The target is the fumarate reductase flavoprotein subunit from Bacillota, or a portion of it: MRKIKTFVALTMVTAAVALTGCSSEKAASYTDGTYTGTSDKGQHAGLKVEVTVKDSKIAEVKVTENQETEGIGSKAIDELPSKIVEKQSTDVDAVSGATKTSDAIKEAVDNALAEAK

The starting design is an 89-residue minibinder: SDELEEFSIDKFYDKIVDMIKNKKKRVIIKFKYKDKDGKNGLIAAIFDPKDPSFEDSLESFYKTIKKDVDLSEEEIEKFKELFELVKNR

Modelled complex:
Amino acid sequence: MRKIKTFVALTMVTAAVALTGCSSEKAASYTDGTYTGTSDKGQHAGLKVEVTVKDSKIAEVKVTENQETEGIGSKAIDELPSKIVEKQSTDVDAVSGATKTSDAIKEAVDNALAEAK
Amino acid sequence: SDELEEFSIDKFYDKIVDMIKNKKKRVIIKFKYKDKDGKNGLIAAIFDPKDPSFEDSLESFYKTIKKDVDLSEEEIEKFKELFELVKNR
């Protein structure tokens, strides 16, 4: 387990933010680790994710439990985790026709990331 | 999308080797998997061979998959081969 991190980048980012005097309203630095989040907002309750943070960034998003409908909700499960990782944010478009499942994934990931702050 | 595959160590191995050989950056890898209870899951992860934490990211992905997927002895050995290849790059 390398949660210890090569945090030279985090240290430099922290120092640079302090030196620039910038307000930190952007995405906050996350503490490295693996965090679990849930949401009941989907088509069904019990959507669960694991989010792994490395070097203060989202490294992995894993959907571990869901009861979403095949062909509809499963499209959001198939598509959103990689989009969240790519964008480093849950501010990604919902999957067309799967708004409830999309919202549940975003909430679950947000809840996991709240534990990393 | 059209690259959504069921997890295979051989496919993962090939993707990692490809990104090293072709000097790719910020590569996102995505797999479906079946957990130990037969339930479907999905994992997406980002890798960058130029990142100082690249080896740590590979170890993290292994641990994440191992939690939910029963890996055979051959699959575990293939992960070990990959770790050695990356360490010696």
């Amino acid at each position: 387990m390398r949660k210890i991190k090569t945090f030279v980048a985090l240290t430099m980012v922290t120092a640079a933010v302090a030196l620039t005097g910038c307000s930190s309203e952007k995405a906050a630095s996350y503490t490295d680790g693996t965090y679990t989040g849930t949401s009941d907002k989907g088509q069904h309750a019990g959507l669960k994710v694991e989010v792994t943070v490395k070097d203060s960034k989202i490294a992995e998003v894993k959907v571990t439990e869901n009861q979403e409908t095949e062909g509809i909700g499963s499209k959001a499960i198939d598509e959103l985790p990689s989009k969240i990782v790519e964008k480093q944010s849950t501010d990604v478009d919902a999957v067309s026709g799967a708004t409830k499942t999309s919202d549940a994934i975003k909430e679950a990931v947000d809840n996991a990331l709240a534990e990393a702050k | 999308s059209d690259e959504l595959e069921e997890f295979s160590i051989d496919k993962f191995y090939d993707k990692i080797v490809d990104m090293i050989k072709n000097k790719k950056k910020r590569v996102i890898i995505k797999f479906k998997y079946k957990d130990k209870d037969g339930k479907n899951g999905l994992i997406a992860a980002i890798f960058d061979p130029k990142d100082p934490s690249f080896e740590d990211s590979l170890e993290s992905f292994y641990k994440t998959i191992k939690k939910d997927v029963d890996l055979s002895e051959e699959e575990i050995e293939k992960f070990k081969e990959l770790f050695e290849l990356v360490k010696n790059r």

The site centres on an exposed target strand, whose Ala59, Val61 and Val63 pair through backbone hydrogen bonds with the binder's second strand. On one side lies a target helix bearing Ile77, Asp78, Pro81, Ser82 and Val85. On the other, the target's charged Glu50, Lys54, Glu60 and Lys62 face the binder's second helix.

Every structure and outcome here is computed, and none is measured. Each trial makes substitutions in the template, the best binder so far.

## Trial 1: positions 26 and 46

Asparagine goes in place of Arg26, which hydrogen-bonds to the backbone of target Glu86, and tryptophan in place of Ile46, which rests against target Ala59 and Val85. Prediction places the pair about level with the template, which is retained. Trp46 keeps the strand pairing, but the other contacts disappear, suggesting they are dispensable.

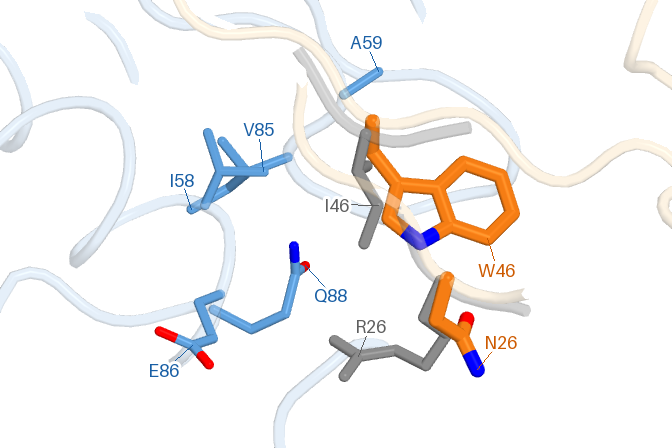
Tryptophan in place of Ile46 and asparagine in place of Arg26, with old side chains gray, new ones orange, and target residues, including Ala59, Val85 and Glu86, blue. Each close-up shows one of several predicted models, with close polar atoms joined by dashes; some don't hold up in repeat predictions, and the text doesn't count them.

## Trial 2: positions 26 and 45

Alanine goes in place of Arg26, the partner of target Glu86, and valine in place of Ala45, which touches target Glu60. Within the binder, these changes decrease predicted affinity. Val45 still meets Glu60, but the binder shifts, and its Ser60 and Phe61 lose their hydrogen bonds to that residue. Since Arg26 was replaceable before, valine's bulk is the likelier cause.

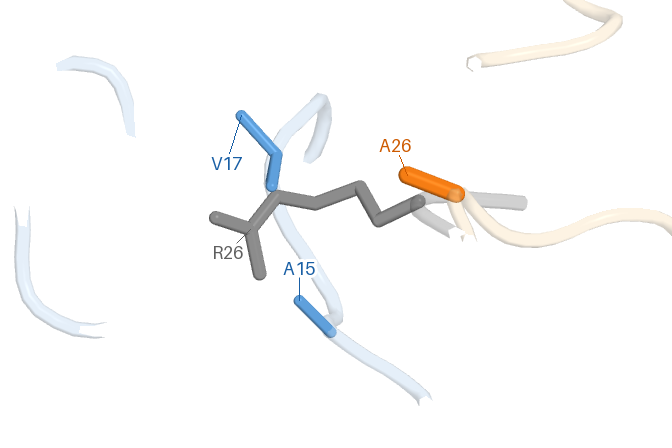
Alanine in place of Arg26, with target Ala15 and Val17 and the old binder overlaid on the new pose.

## Trial 3: positions 56 and 59

Leucine goes in place of Asp56, which contacts target Lys54, and methionine in place of Glu59, which has no stable partner. In short, binding is likely far worse. The binder moves, and neither new residue holds a contact. Removing acids near a target lysine may cost electrostatic attraction.

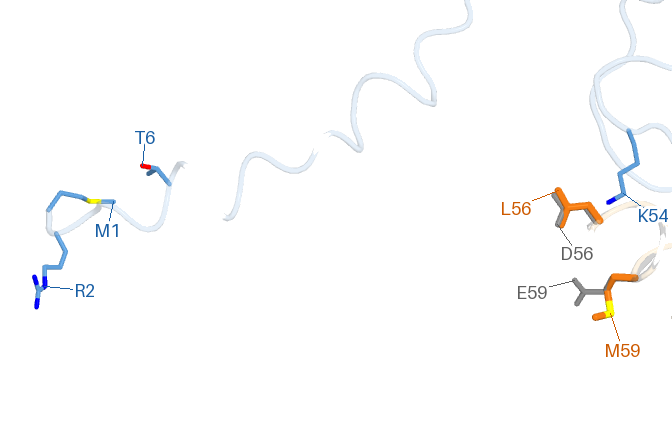
Leucine in place of Asp56 and methionine in place of Glu59, with target Met1, Arg2, Thr6 and Lys54.

## Trial 4: positions 43 and 45

Histidine in place of Ile43 and methionine in place of Ala45 alter residues lying against target Lys62 and Glu60, respectively. The predicted consequence is greatly weakened binding. No reliable binding arrangement emerges, so disruption of the paired strands is only a conjecture.

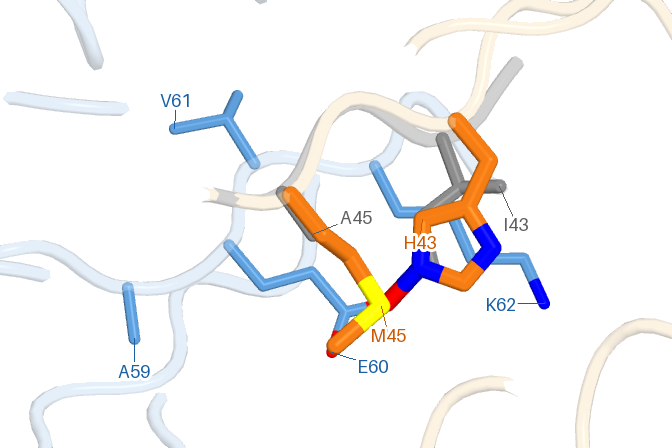
Histidine in place of Ile43 and methionine in place of Ala45, with target Glu60 and Lys62.

## Trial 5: positions 53 and 57

Histidine goes in place of Ser53, which hydrogen-bonds to target Asp55, and glutamate in place of Ser57, which grazes target Lys54 and Glu60. Introducing them lowers predicted affinity. His53 touches Asp55 without the hydrogen bond, while Glu57 presses against Glu60, where like charges probably repel.

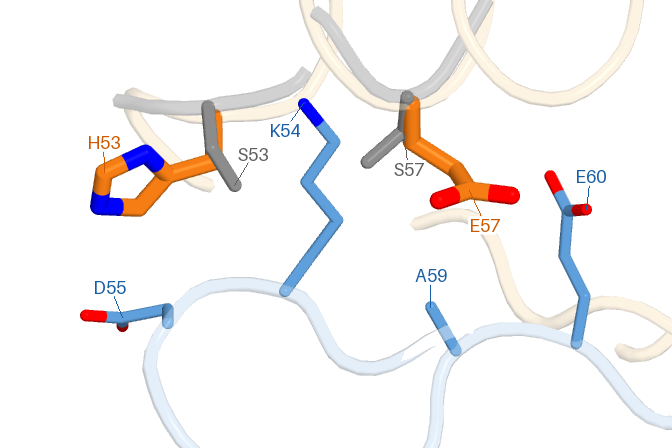
Histidine in place of Ser53 and glutamate in place of Ser57, with target Lys54, Asp55 and Glu60.

## Trial 6: positions 43 and 44

Threonine goes in place of Ile43, beside target Lys62, and valine in place of Ala44, which nestles against target Pro81 and Ser82. Computation places this variant far below the template. Thr43 adds a hydrogen bond to target Glu60 and Val44 reaches target Val85, but binder Ile28 and Leu42 lose touch with target Ser82 and Ile77. Valine may wedge its neighbours away from the helix.

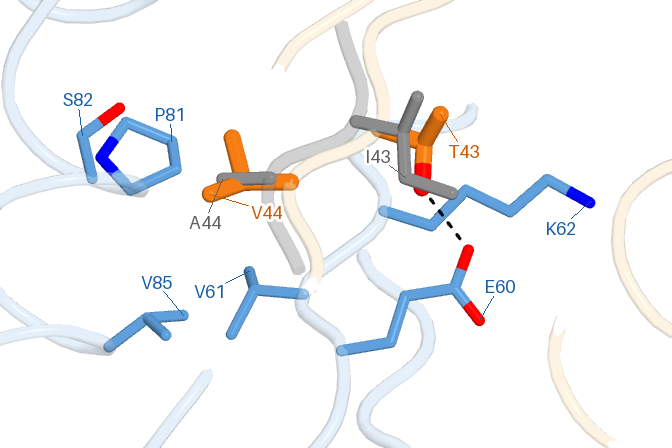
Valine in place of Ala44 and threonine in place of Ile43, with target Glu60, Lys62, Pro81 and Val85.

## Trial 7: positions 39 and 66

Arginine in place of Lys39 and serine in place of Lys66 change residues without lasting target contacts. These changes increase the binder's predicted affinity, and both enter the template. Arg39 lies against target Thr64, to which binder Tyr33 gains a hydrogen bond, while Ser66 stays unengaged and binder Arg26 releases target Glu86. Arginine's broader tip may help, although its effect is not isolated.

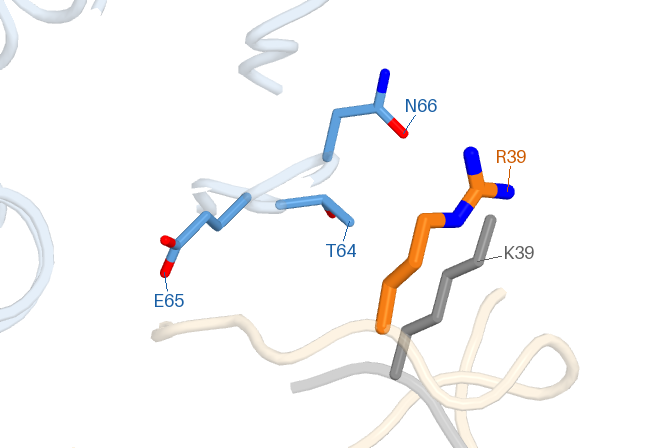
Arginine in place of Lys39, with target Thr64, Glu65 and Asn66.

## Trial 8: positions 42 and 44

Glutamine goes in place of Leu42, which covers target Ile77, Asp78 and Pro81, and valine in place of Ala44, beside target Pro81 and Ser82. In brief, much poorer binding is expected. The strands stay paired and Val44 again reaches target Val85, but Gln42 retains only Ile77 on the helix. Lost hydrophobic packing and crowding may both contribute.

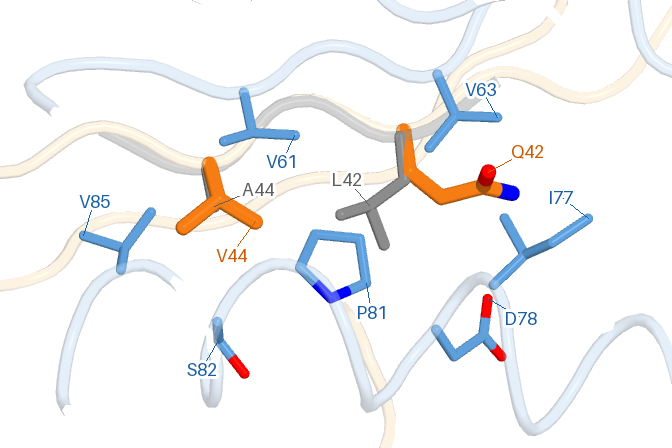
Glutamine in place of Leu42 and valine in place of Ala44, with target Ile77, Asp78, Pro81 and Val85.

## Trial 9: positions 44 and 61

Phenylalanine goes in place of Ala44, against target Pro81 and Ser82, and asparagine in place of Phe61, whose backbone bonds to target Glu60 in the starting design. The modelled consequence is severely weakened binding. The binder cannot be positioned with confidence. A ring at position 44 may not fit, and removing Phe61 could loosen the binder's fold.

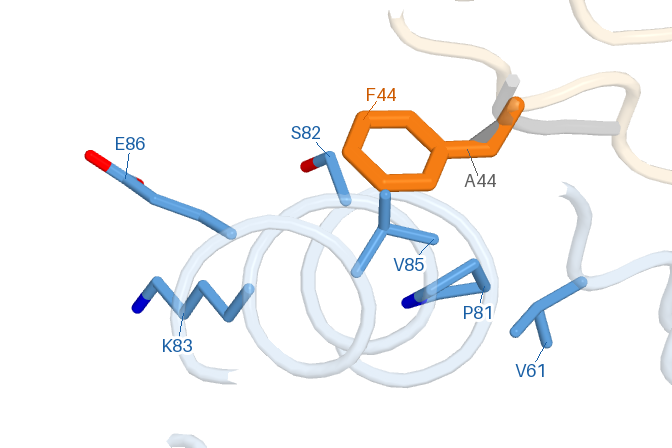
Phenylalanine in place of Ala44, overlaid on the template's pose, with target Pro81, Ser82 and Val85.

## Trial 10: positions 4 and 30

Methionine goes in place of Leu4, which touches target Asp78, and glutamate in place of Lys30, which hydrogen-bonds to that residue's backbone. Introducing the pair lowers computed affinity. Met4 preserves its contact, while Glu30 bonds to target Ser82 instead. An acid may be unwelcome near target Asp78 and Glu79.

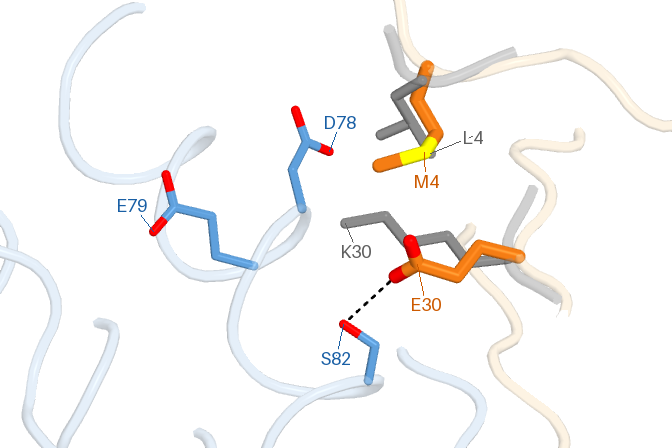
Glutamate in place of Lys30 and methionine in place of Leu4, with target Asp78, Glu79 and Ser82.

## Trial 11: positions 43 and 56

Arginine goes in place of Ile43, against target Lys62, and methionine in place of Asp56, now salt-bridged to target Lys54. Prediction ranks the variant far below the template. Without a dependable model of the complex, repulsion from Lys62 and loss of the salt bridge remain possibilities only.

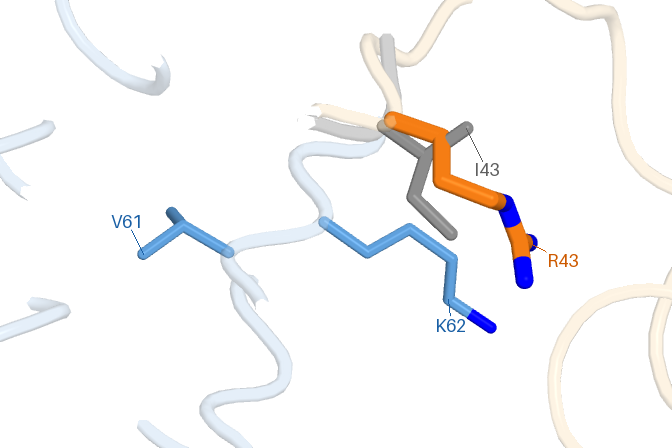
Arginine in place of Ile43, overlaid on the template's pose, with target Val61 and Lys62.

## Trial 12: positions 3 and 64

Histidine goes in place of Glu3, which lacks a regular partner, and serine in place of Thr64, which hydrogen-bonds to target Glu60 and meets target Lys62 through packing and a backbone hydrogen bond. Within the binder, these changes increase modelled affinity, and both are carried forward. Ser64 keeps those bonds and trades the packing for another hydrogen bond to Lys62, while His3 stays unengaged. The smaller side chain may fit better between these charges, though histidine could contribute indirectly.

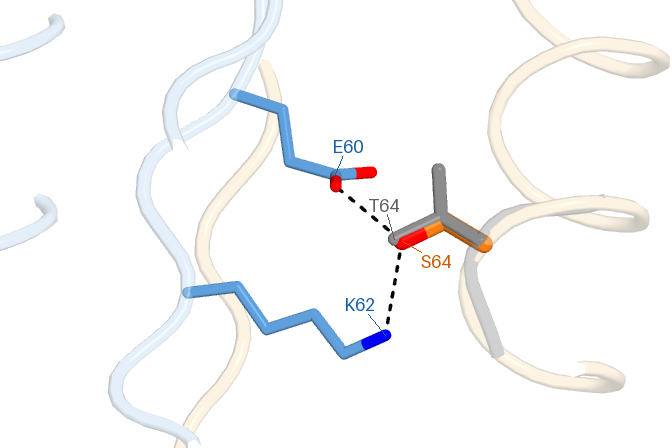
Serine in place of Thr64, with target Glu60 and Lys62 and the old binder overlaid on the new pose.

## Trial 13: positions 61 and 67

Threonine goes in place of Phe61, now only brushing target Glu60, and glutamate in place of Lys67, salt-bridged to target Glu50. Put briefly, worse binding is predicted. The binder repositions, with Thr61 bonding to Glu60 and Glu67 pairing with target Lys62 but lying near Glu50. That repulsion, or the missing aromatic ring, may outweigh the gains.

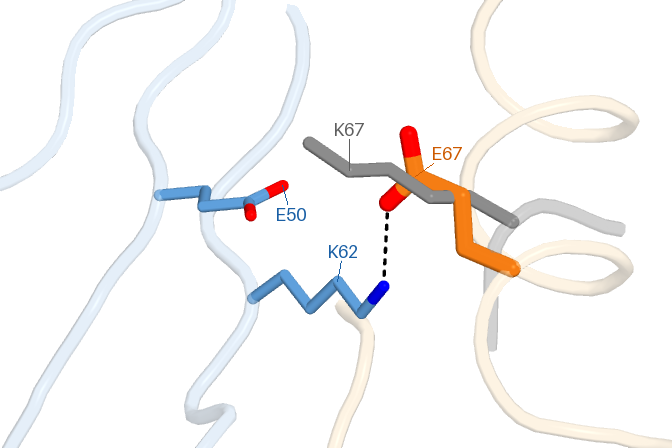
Glutamate in place of Lys67, with target Glu50 and Lys62.

## Trial 14: positions 42 and 64

Histidine goes in place of Leu42, on target Ile77, Asp78 and Pro81, and glutamine in place of Ser64, bonded to target Glu60 and Lys62. The expected consequence is weakened binding. His42 hydrogen-bonds to Asp78 but leaves Pro81, and Gln64 moves a hydrogen bond from Glu60 to target Glu50. Polar contacts may compensate poorly for leucine's packing.

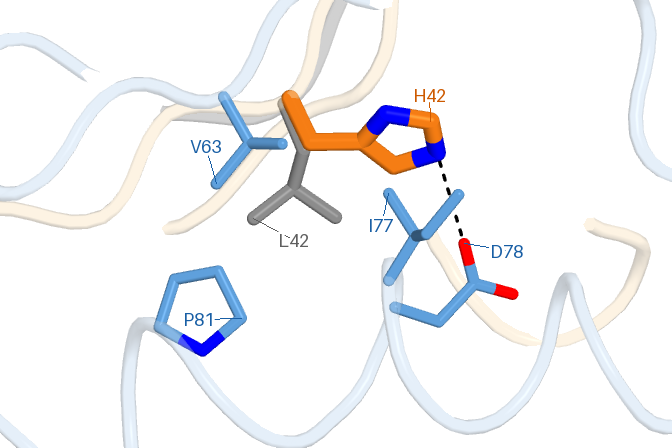
Histidine in place of Leu42, with target Ile77, Asp78 and Pro81.

## Trial 15: positions 44 and 68

Methionine goes in place of Ala44, beside target Pro81 and Ser82, and phenylalanine in place of Asp68, salt-bridged to target Lys62. Introducing both sharply lowers predicted affinity. No trustworthy complex results, but crowding at position 44 and removal of the charge pair are plausible causes.

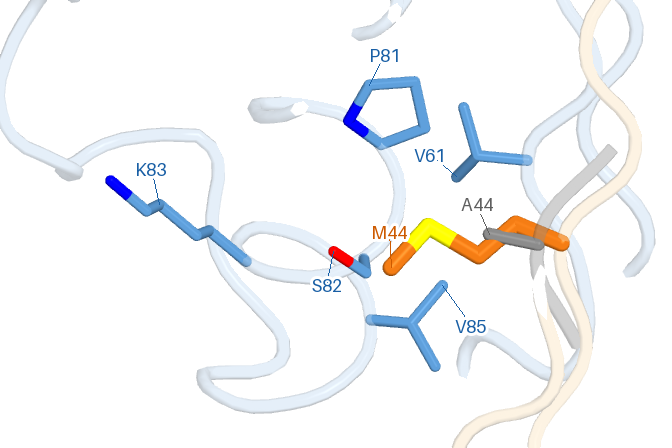
Methionine in place of Ala44, overlaid on the template's pose, with target Pro81, Ser82 and Val85.

## Trial 16: positions 33 and 40

Phenylalanine goes in place of both Tyr33, which touches target Lys62 and hydrogen-bonds to the backbone of target Val63, and Asn40, which skims target Thr64 and Asn66. Computation places the variant roughly level with the template, which stands. Phe33 keeps only the packing, while the backbone of Phe40 bonds to Asn66, perhaps offsetting the loss.

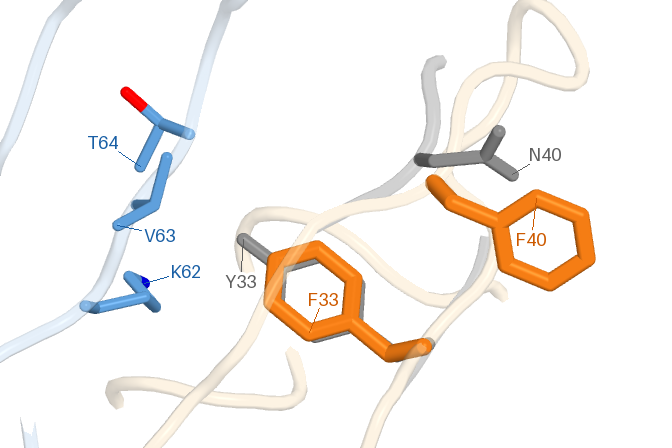
Phenylalanine in place of Tyr33 and Asn40, with target Lys62, Val63 and Thr64.

## The resulting design

The best design comes from trial 12. It carries His3, Arg39, Ser64 and Ser66, and is predicted to bind better than the start: SDHLEEFSIDKFYDKIVDMIKNKKKRVIIKFKYKDKDGRNGLIAAIFDPKDPSFEDSLESFYKSISKDVDLSEEEIEKFKELFELVKNR

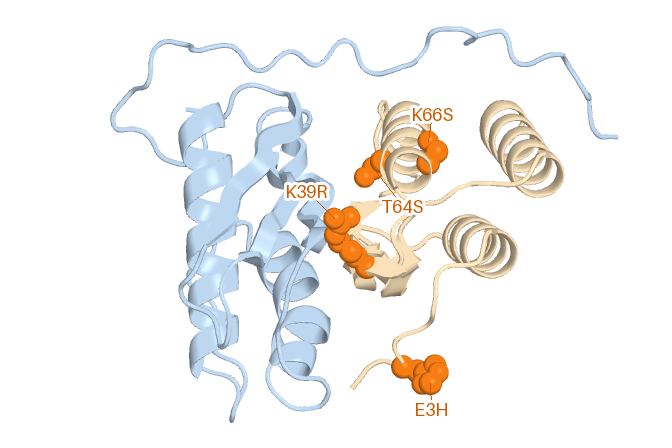
The final complex, with the target pale blue, the binder pale orange and the substituted side chains as orange spheres.

The predictions favor a binder whose Leu42, Ala44 and Ile46 pair through the backbone with target Val63, Val61 and Ala59. Along that binder strand, they prefer hydrophobic side chains at 42 and 43 and small ones at 44 and 45, while 46 tolerates tryptophan. Around it, they favor small hydroxyl side chains at binder positions 53, 57 and 64, lysines at 30 and 67 near target Asp78 and Glu50, and acids at 56 and 68 toward target Lys54 and Lys62.

Because the substitutions come in pairs, each preference is an inference. The predictions argue most consistently against enlarging binder Ala44, putting polar residues at 42 or 43, and placing acids beside the target's own.